The target is curlin from Nitrospinaceae.

Target sequence: MKNFLKYTLAAAAAVTLAQTSAEAGNRVVVRQSGGGVAEVTQSGKNNSVNIHQQNSKAQKADEHKSGGGHLAIIRQEGDRNSVEQHQEGEDNVALVDQSGVRNSVRQIQEGKENLAMSLQDGESNTIAHTQIGDGHSKTVTQSGRGKNRVITQTGEQD

Starting minibinder: MKTLEEIMEEVFSDIEEKAEKEGMDKELAKEVIEKMRKLLEETKGDVEKFFLGVIDILIELSKRYKDDEDKIEVLQMALKIFVKVFRKYFR

Backbone model:
């Protein structure tokens, strides 16, 4: 059965959302502190998303600031796809698009204005991507079966 | 109060300016902008559908040009500008 489940959570204070679709077994856990947006779309069965967003600007929210907290957009279609996303700091952006079976992304962003796009199409593909610092940008595309990427970006980027 | 169209003119201007200033692929930058303009017309003011549609465009182009580093750079720049300007007006 083709069902689209969408979860949007935007909060200025710490919020935890845990949701399981009884019919499809899809799971979403989102923890946000200090603002942020998590958009999760799951189609299929037994897909899993765990998002932790920690916005360090929360204590300065009453100051003049542009932009907002972190943004995570996760799209899963298929079976047993998994995302673990950690965003700490300010204004990090993560996009994940998984289509297929048993694809996995673990994404860590610590710092400011880092951008990660992880695109998986196939079976048993894995991305482990860490960005520490400011202004890192990386797009990882995997197509096929059993592809593994481990990427670490550290230091300063413009 | 700015309309979505007015907000997106800022995005389009910033994309064109960045592509010119940094010598990026201007033809792809123009293609991205045109796709966003068409989407803007098609979504008729539905901000959420528009936003997610822009993400769709950038994902599809990133898959199409996955082996072209210069084009991927344009798409990353477009995404950064879009998100930055959009978040300024829509939280």
């Amino acid at each position: 059965m083709k069902n689209f489940l969408k979860y949007t959570l935007a909060a200025a204070a710490a919020v935890t959302l845990a949701q399981t679709s009884a019919e499809a077994g899809n799971r979403v856990v989102v923890r946000q502190s200090g603002g942020g947006v998590a958009e999760v779309t799951q189609s299929g069965k037994n897909n899993s998303v765990n998002i932790h967003q920690q916005n360090s600007k929360a204590q300065k929210a009453d100051e003049h600031k542009s932009g907002g907290g972190h943004l995570a957009i996760i799209r899963q279609e298929g079976d047993r796809n998994s995302v673990e996303q950690h965003q700490e700091g300010e204004d990090n952006v993560a996009l994940v698009d998984q289509s297929g079976v048993r694809n996995s992304v673990r994404q860590i962003q610590e710092g400011k204005e880092n951008l990660a796009m992880s695109l998986q199409d196939g079976e048993s593909n894995t991305i482990a991507h860490t960005q520490i610092g400011d202004g890192h940008s990386k797009t990882v595309t995997q197509s096929g079966r059993g592809k593994n990427r481990v990427i670490t970006q550290t230091g300063e980027q413009d | 109060m700015k309309t979505l169209e007015e907000i997106m003119e800022e995005v389009f201007s910033d994309i064109e300016e960045k592509a010119e200033k940094e010598g990026m692929d201007k033809e792809l930058a123009k293609e991205v902008i045109e796709k966003m303009r068409k989407l803007l017309e098609e979504t008729k003011g539905d901000v959420e559908k528009f936003f997610l549609g822009v993400i769709d465009i950038l994902i599809e182009l990133s898959k199409r040009y996955k082996d072209d580093e210069d084009k991927i750079e344009v798409l990353q720049m477009a995404l950064k500008i879009f998100v930055k300007v959009f978040r300024k007006y829509f939280r």

All structures and binding effects described here are computed predictions, not measurements.

L52Y/I55M/K63L is predicted to bind worse than the starting design, which remains the template for further mutations. Binder Y52 gains a hydrogen bond to target E39, and M55 still lies against target I73 and L95. Leucine at 63, however, cannot keep lysine's salt bridge to target D97, a loss that may outweigh the gain.

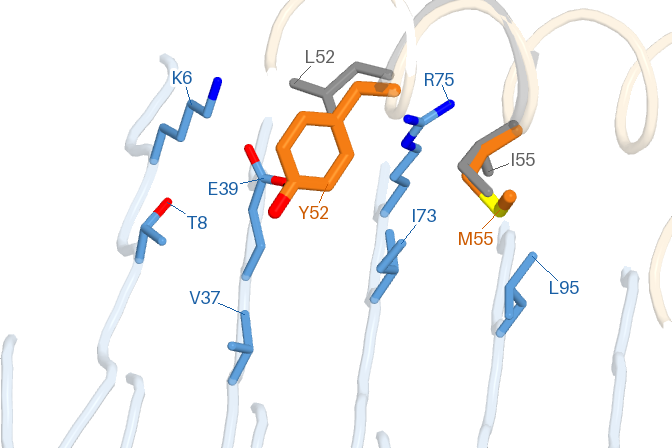
L52Y and I55M near target E39, I73, R75 and L95, with old side chains gray, new ones orange and target residues blue. In every panel, a dashed line is a polar contact in that particular model; a bond that most other predictions lack is treated as absent in the text.

E48D/Q76E/R87F leaves predicted binding about the same, so the template stays. The binder's shorter D48 loses a salt bridge to target K6, while E76 adds a hydrogen bond to target S137 and F87 meets target L71. These effects may cancel.

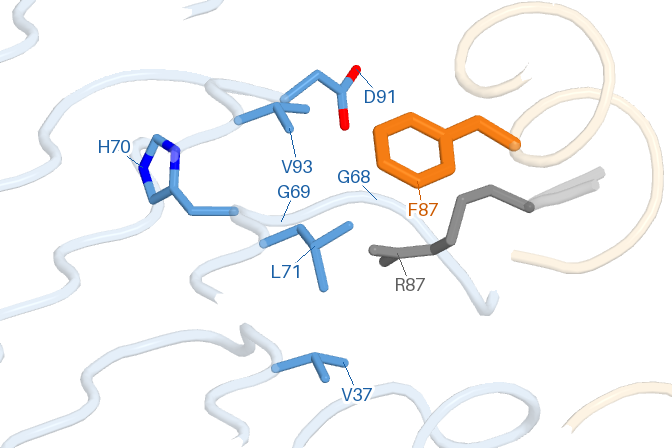
R87F beside target L71, D91 and V93.

With E48L/F51M/I72L, predicted binding is essentially unchanged, and nothing is kept. The binder shifts and loses its salt bridge to target K6. Binder M51 contacts target L71 where phenylalanine touched I73, suggesting that a flexible hydrophobic side chain can serve here.

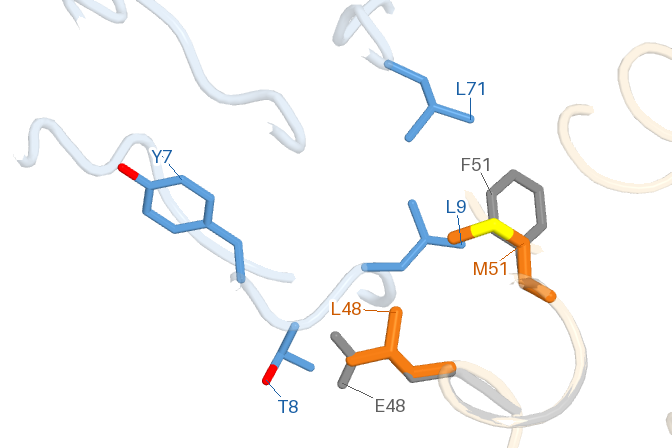
E48L and F51M near target L9 and L71, with the old binder overlaid on the new pose.

The variant F51L/D56E/I72T is predicted to bind worse. Binder E56 preserves the salt bridge to target R75, and position 72 only grazes target T139 either way. The clearest loss is at 51, where the smaller leucine no longer reaches target I73 and probably buries less hydrophobic surface.

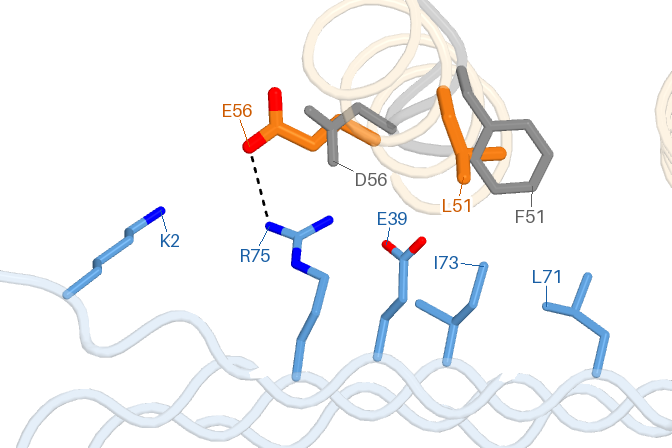
D56E and F51L with target E39, I73 and R75.

E48D/S62A/L79V is predicted to bind better and becomes the template. Binder D48 rests against target T8, giving up both the attraction to target K6 and the repulsion from target E39. A62, like serine, only skims the target, while V79 in the fourth helix keeps leucine's contacts with target L95 and L115. Binder F51 gains target L9 and L71 as partners, and binder I72 reaches target T139. Smaller side chains may let the helices settle more snugly, though no mutation can be credited alone.

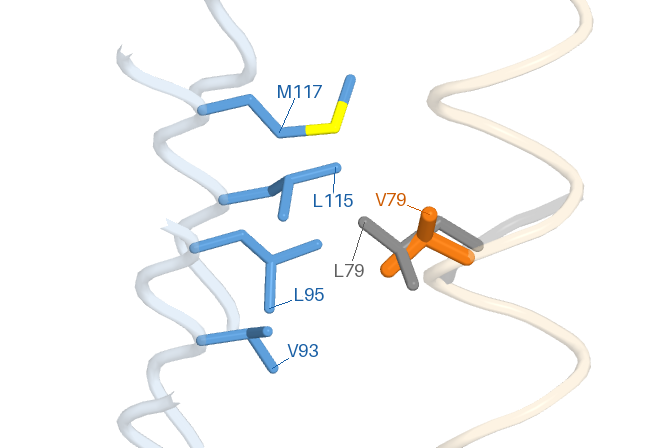
L79V among target V93, L95, L115 and M117.

Against this template, I59M/Q76S/R87N is predicted to bind much worse. Binder Q76 lay across target L115, S137 and K138 and hydrogen-bonded to T139, whereas the short serine retains only a bond to T139. N87 loses arginine's salt bridge to target D91 and its bond to the target G69 backbone. The binder also shifts, with M59 meeting target L95 and V96 instead of D97. Weaker anchoring of the fourth helix is a plausible cause.

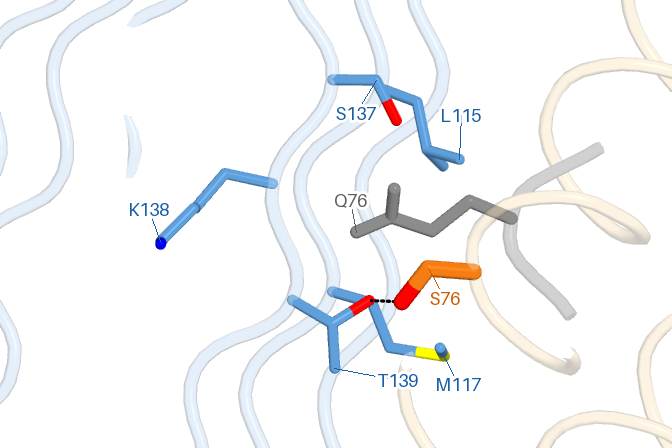
Q76S opposite target L115, S137, K138 and T139.

For K63E/K66T/R91K, predicted binding is far worse. Reversing the charge at binder position 63 turns a salt bridge with target D97 into a close pairing of acids, the likeliest problem. T66 adds a hydrogen bond to target T141, while K91 loses one to the target S66 backbone.

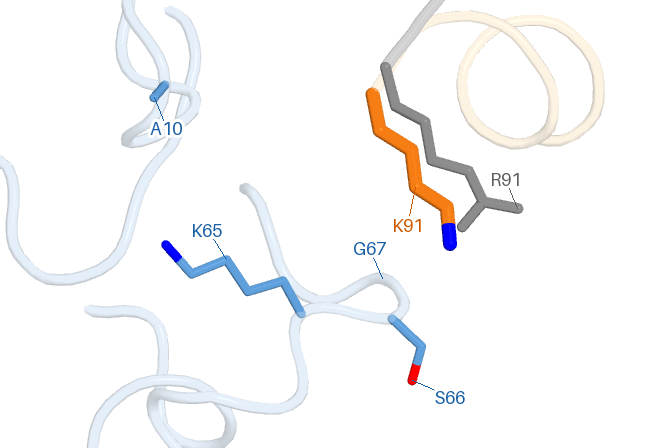
R91K near target K65, S66 and G67.

F51Y/Q76R/R87A is also predicted to bind much worse. Binder Y51 keeps target L71 but loses L9, R76 forfeits the hydrogen bonds to target T139, and A87 has no lasting contact. Arginine at 76 may also be a poor neighbor for the positive target K138.

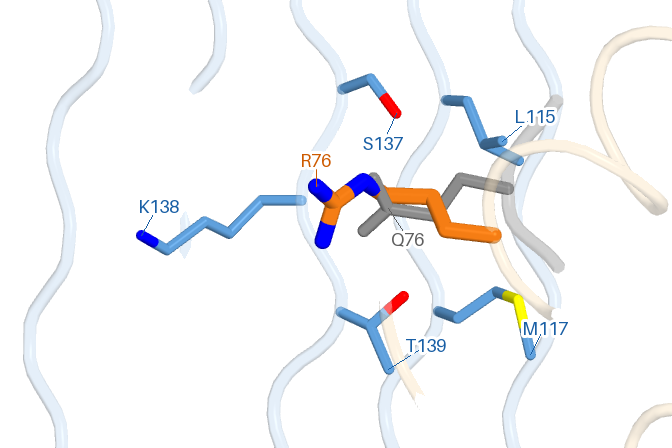
Q76R alongside target S137, K138 and T139.

D48I/A62M/F90E gives worse predicted binding. Binder I48 trades target T8 for F4, M62 reaches target M117 and L119, and E90 brings a charge near target L9. The binder shifts, separating its F51 from target L9 and its Q76 from target L115. Extra bulk may create contacts at the expense of more useful ones.

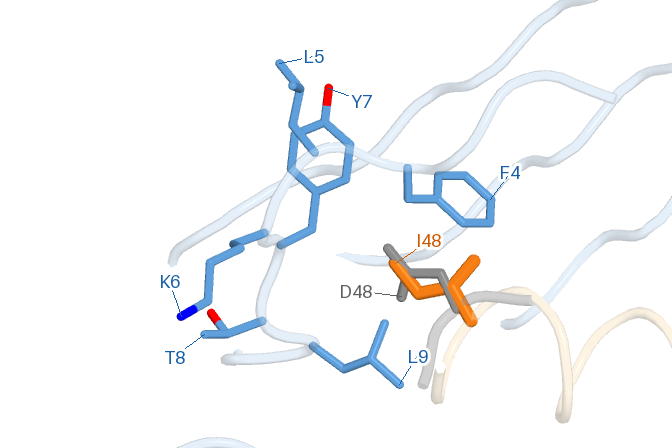
D48I near target F4, T8 and L9.

The combination I55V/K80E/R91N is predicted to bind far worse. Binder V55 still touches target I73 and L95, and N91 still hydrogen-bonds to target S66, but E80 loses lysine's bond to the target G135 backbone. That loss and valine's smaller hydrophobic surface may contribute, although the contacts hardly explain so large a drop.

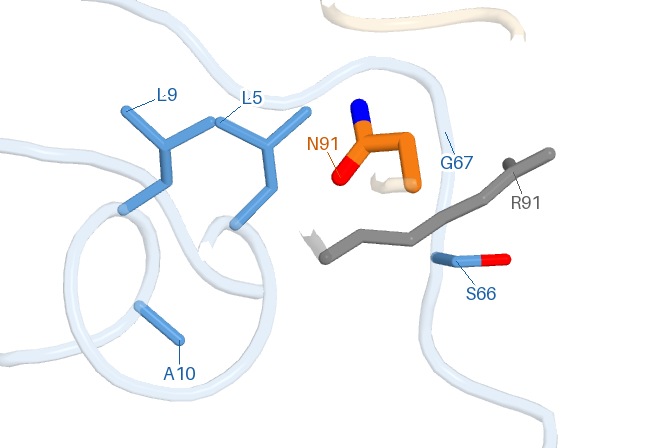
R91N beside target S66 and G67.

With I59V/A62F/R87Q, the prediction is again much worse binding. Binder V59 adds target L119, and F62 spreads over target M117, L119 and T139. Yet Q87 loses the links to target G69 and D91, and binder F51, I72 and Q76 all give up contacts. A ring at 62 may disturb how the helices sit.

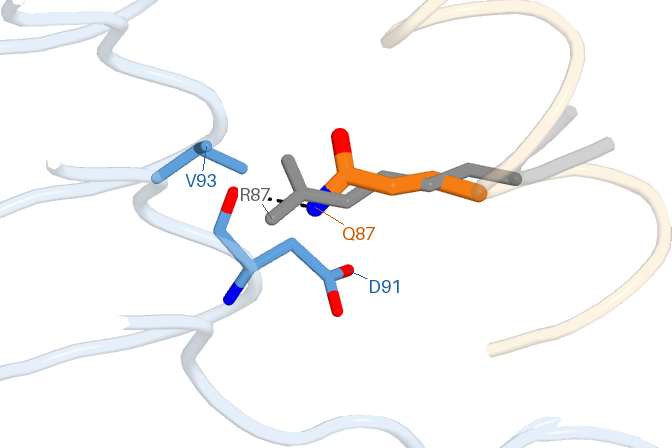
R87Q near target D91 and V93, with the old binder overlaid on the new pose.

I57M/Q76E/R91N is predicted to bind better, and all three mutations enter the template. Binder E76 keeps glutamine's contacts and adds a hydrogen bond to target S137, which binder K80 relinquishes. A carboxylate suits the hydroxyls of target S137 and T139, with positive K138 nearby. Binder M57 has no stable target contact, and N91 loses the bond to the target S66 backbone. Q76E is the most visible explanation, but it appeared earlier in a neutral variant, so any benefit may depend on context.

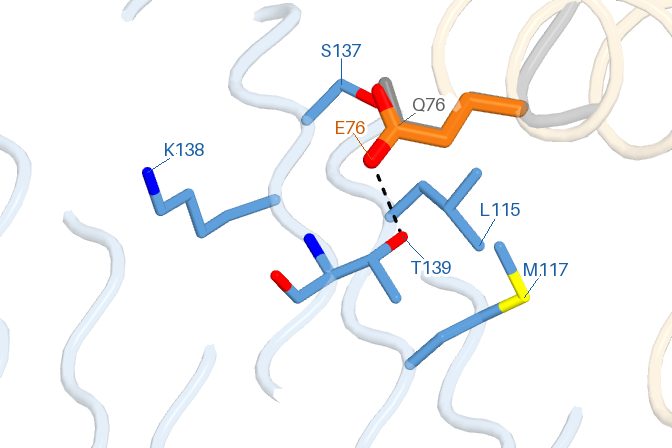
Q76E with target L115, S137, K138 and T139.

Compared with the updated template, F51W/E60D/A62S is predicted to bind worse. Binder D60 swaps repulsion from target D97 for a salt bridge to target R75, and S62 touches target M117. However, W51 exchanges target L9 for V37, binder V83 leaves target L71, and binder D56 and K63 approach like charges on the target. These scattered costs may exceed the local gains.

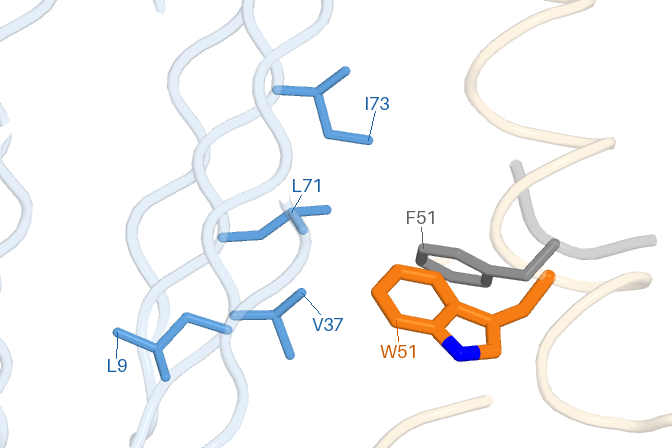
F51W among target L9, V37, L71 and I73.

Predicted binding for D56L/F86L/R87H is worse. Binder L56 cannot form the salt bridge to target R75, and L86 loses the ring's contact with target L9. H87 replaces bonds to the target G69 and H70 backbone with one to target D91. Since histidine finds a substitute, the two leucines seem likelier causes.

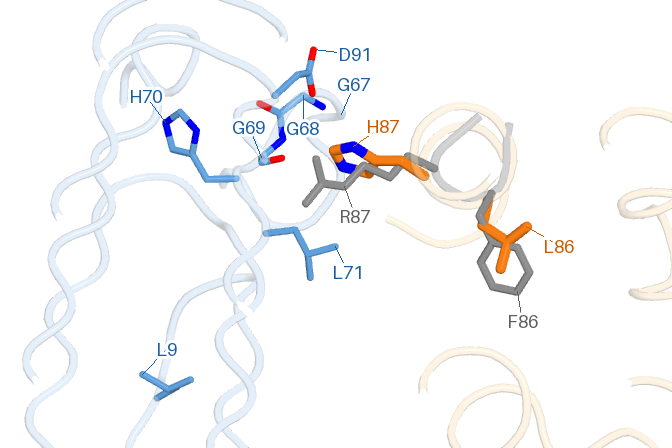
R87H and F86L near target L9, G69, H70 and D91.

L52I/I72M/E76Q is predicted to bind worse as well. Binder I52 and M72 preserve contacts with target E39 and T139, respectively, while Q76 cedes the target S137 hydrogen bond to binder K80. This supports a preference for glutamate at 76 without isolating it.

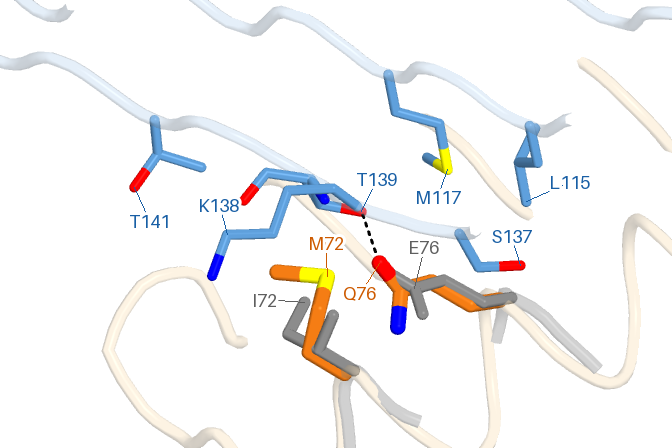
E76Q and I72M opposite target S137, K138 and T139.

V47A/K84R/F90Y is predicted to bind about as well as the template, which is retained. Binder positions 47 and 84 have little or no target contact. Y90 loses phenylalanine's contact with target L9 and its backbone hydrogen bond to target A10, suggesting that these are dispensable.

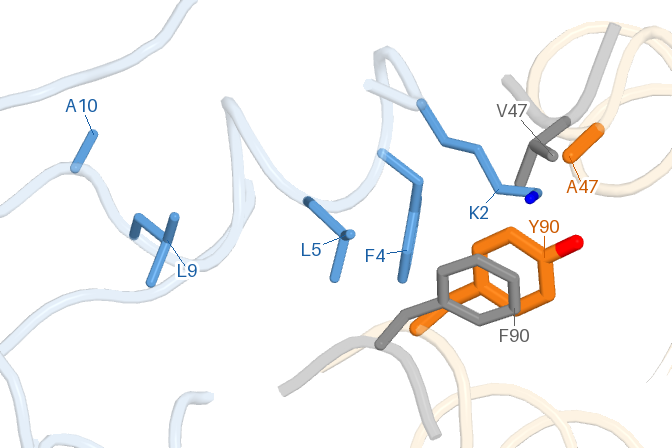
F90Y and V47A with target F4, L9 and A10.

R64E/R87F/N91Q makes no appreciable difference to predicted binding and is not carried forward. Binder position 64 lacks a stable target partner, and 91 only brushes the surface. F87 trades bonds to the target G69 and H70 backbone for hydrophobic contact with target L71, apparently an even exchange.

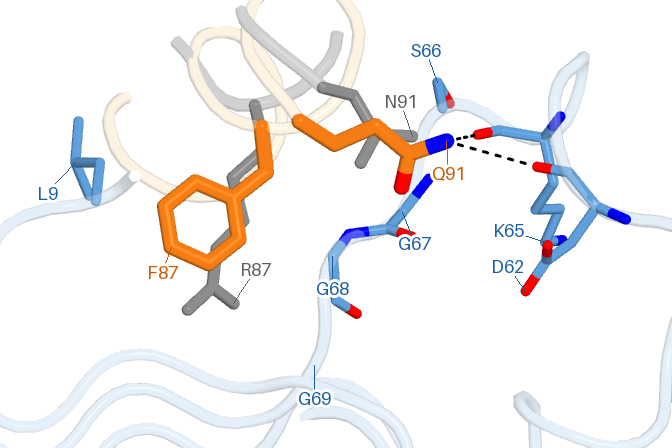
R87F and N91Q near target S66, G67, G68 and G69.

The variant I55P/A62T/K80E is predicted to bind far worse. Binder P55 keeps target I73 but loses target L95, as does binder V79. Proline lacks the backbone NH that helical hydrogen bonding needs, so it may distort the third helix. Binder T62 reaches target L119, while E80 exchanges the bond to the target G135 backbone for one to target S137. Both variants containing K80E fare much worse, which hints that lysine matters here, though neither isolates it.

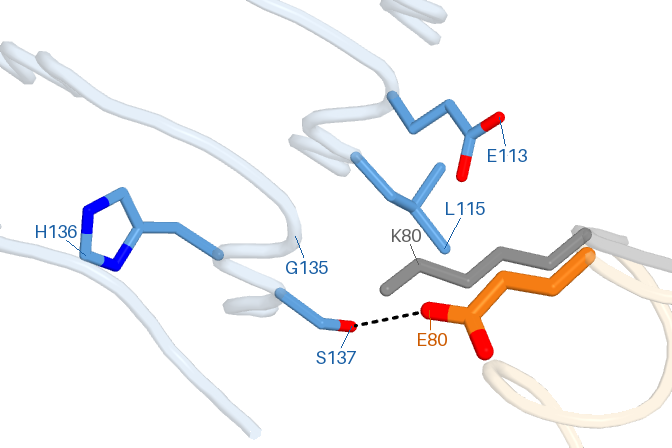
K80E near target E113, L115, G135 and S137.

The best design overall carries E48D/I57M/S62A/Q76E/L79V/R91N and is predicted to bind far better than the start, with a confidently modelled interface.

Final sequence: MKTLEEIMEEVFSDIEEKAEKEGMDKELAKEVIEKMRKLLEETKGDVDKFFLGVIDMLIELAKRYKDDEDKIEVLEMAVKIFVKVFRKYFN

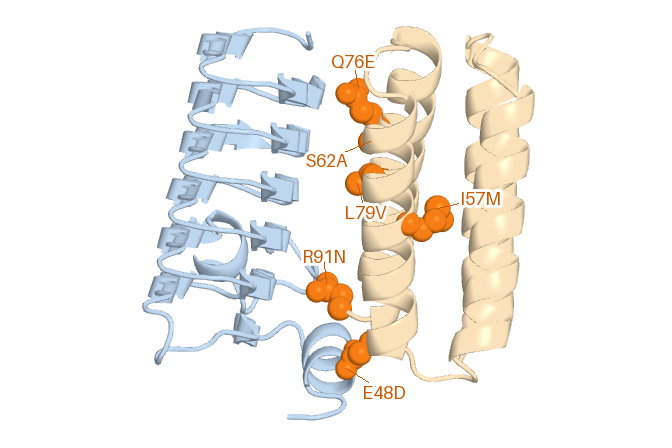
The final complex, with the target pale blue, the binder pale orange and side chains that differ from the start as orange spheres.

The predictions favor a binder whose third and fourth helices cover the hydrophobic face of the target's strands. Binder F51 and V83 meet target L71, I55 meets target I73 and L95, and I59 and V79 share target L95. Binder F51 and F86 also contact target L9. Fit appears to matter more than size, with valine sufficient at 79 and alanine favored at 62.

Around this core, the favored side chains have matching polar partners: an acid at 56 for target R75, lysine at 63 for target D97, glutamate at 76 for target S137 and T139, and lysine at 80 for the target G135 backbone. Position 87 accepts either arginine bonding to the target's glycine-rich loop or phenylalanine against target L71.

Because mutations came in groups, the cautions are inferences too. The predictions argue against bulk at binder position 62, proline at 55, losing the charge at 56 or 63, glutamate at 80, serine or arginine at 76, and leucine, tyrosine or tryptophan at 51.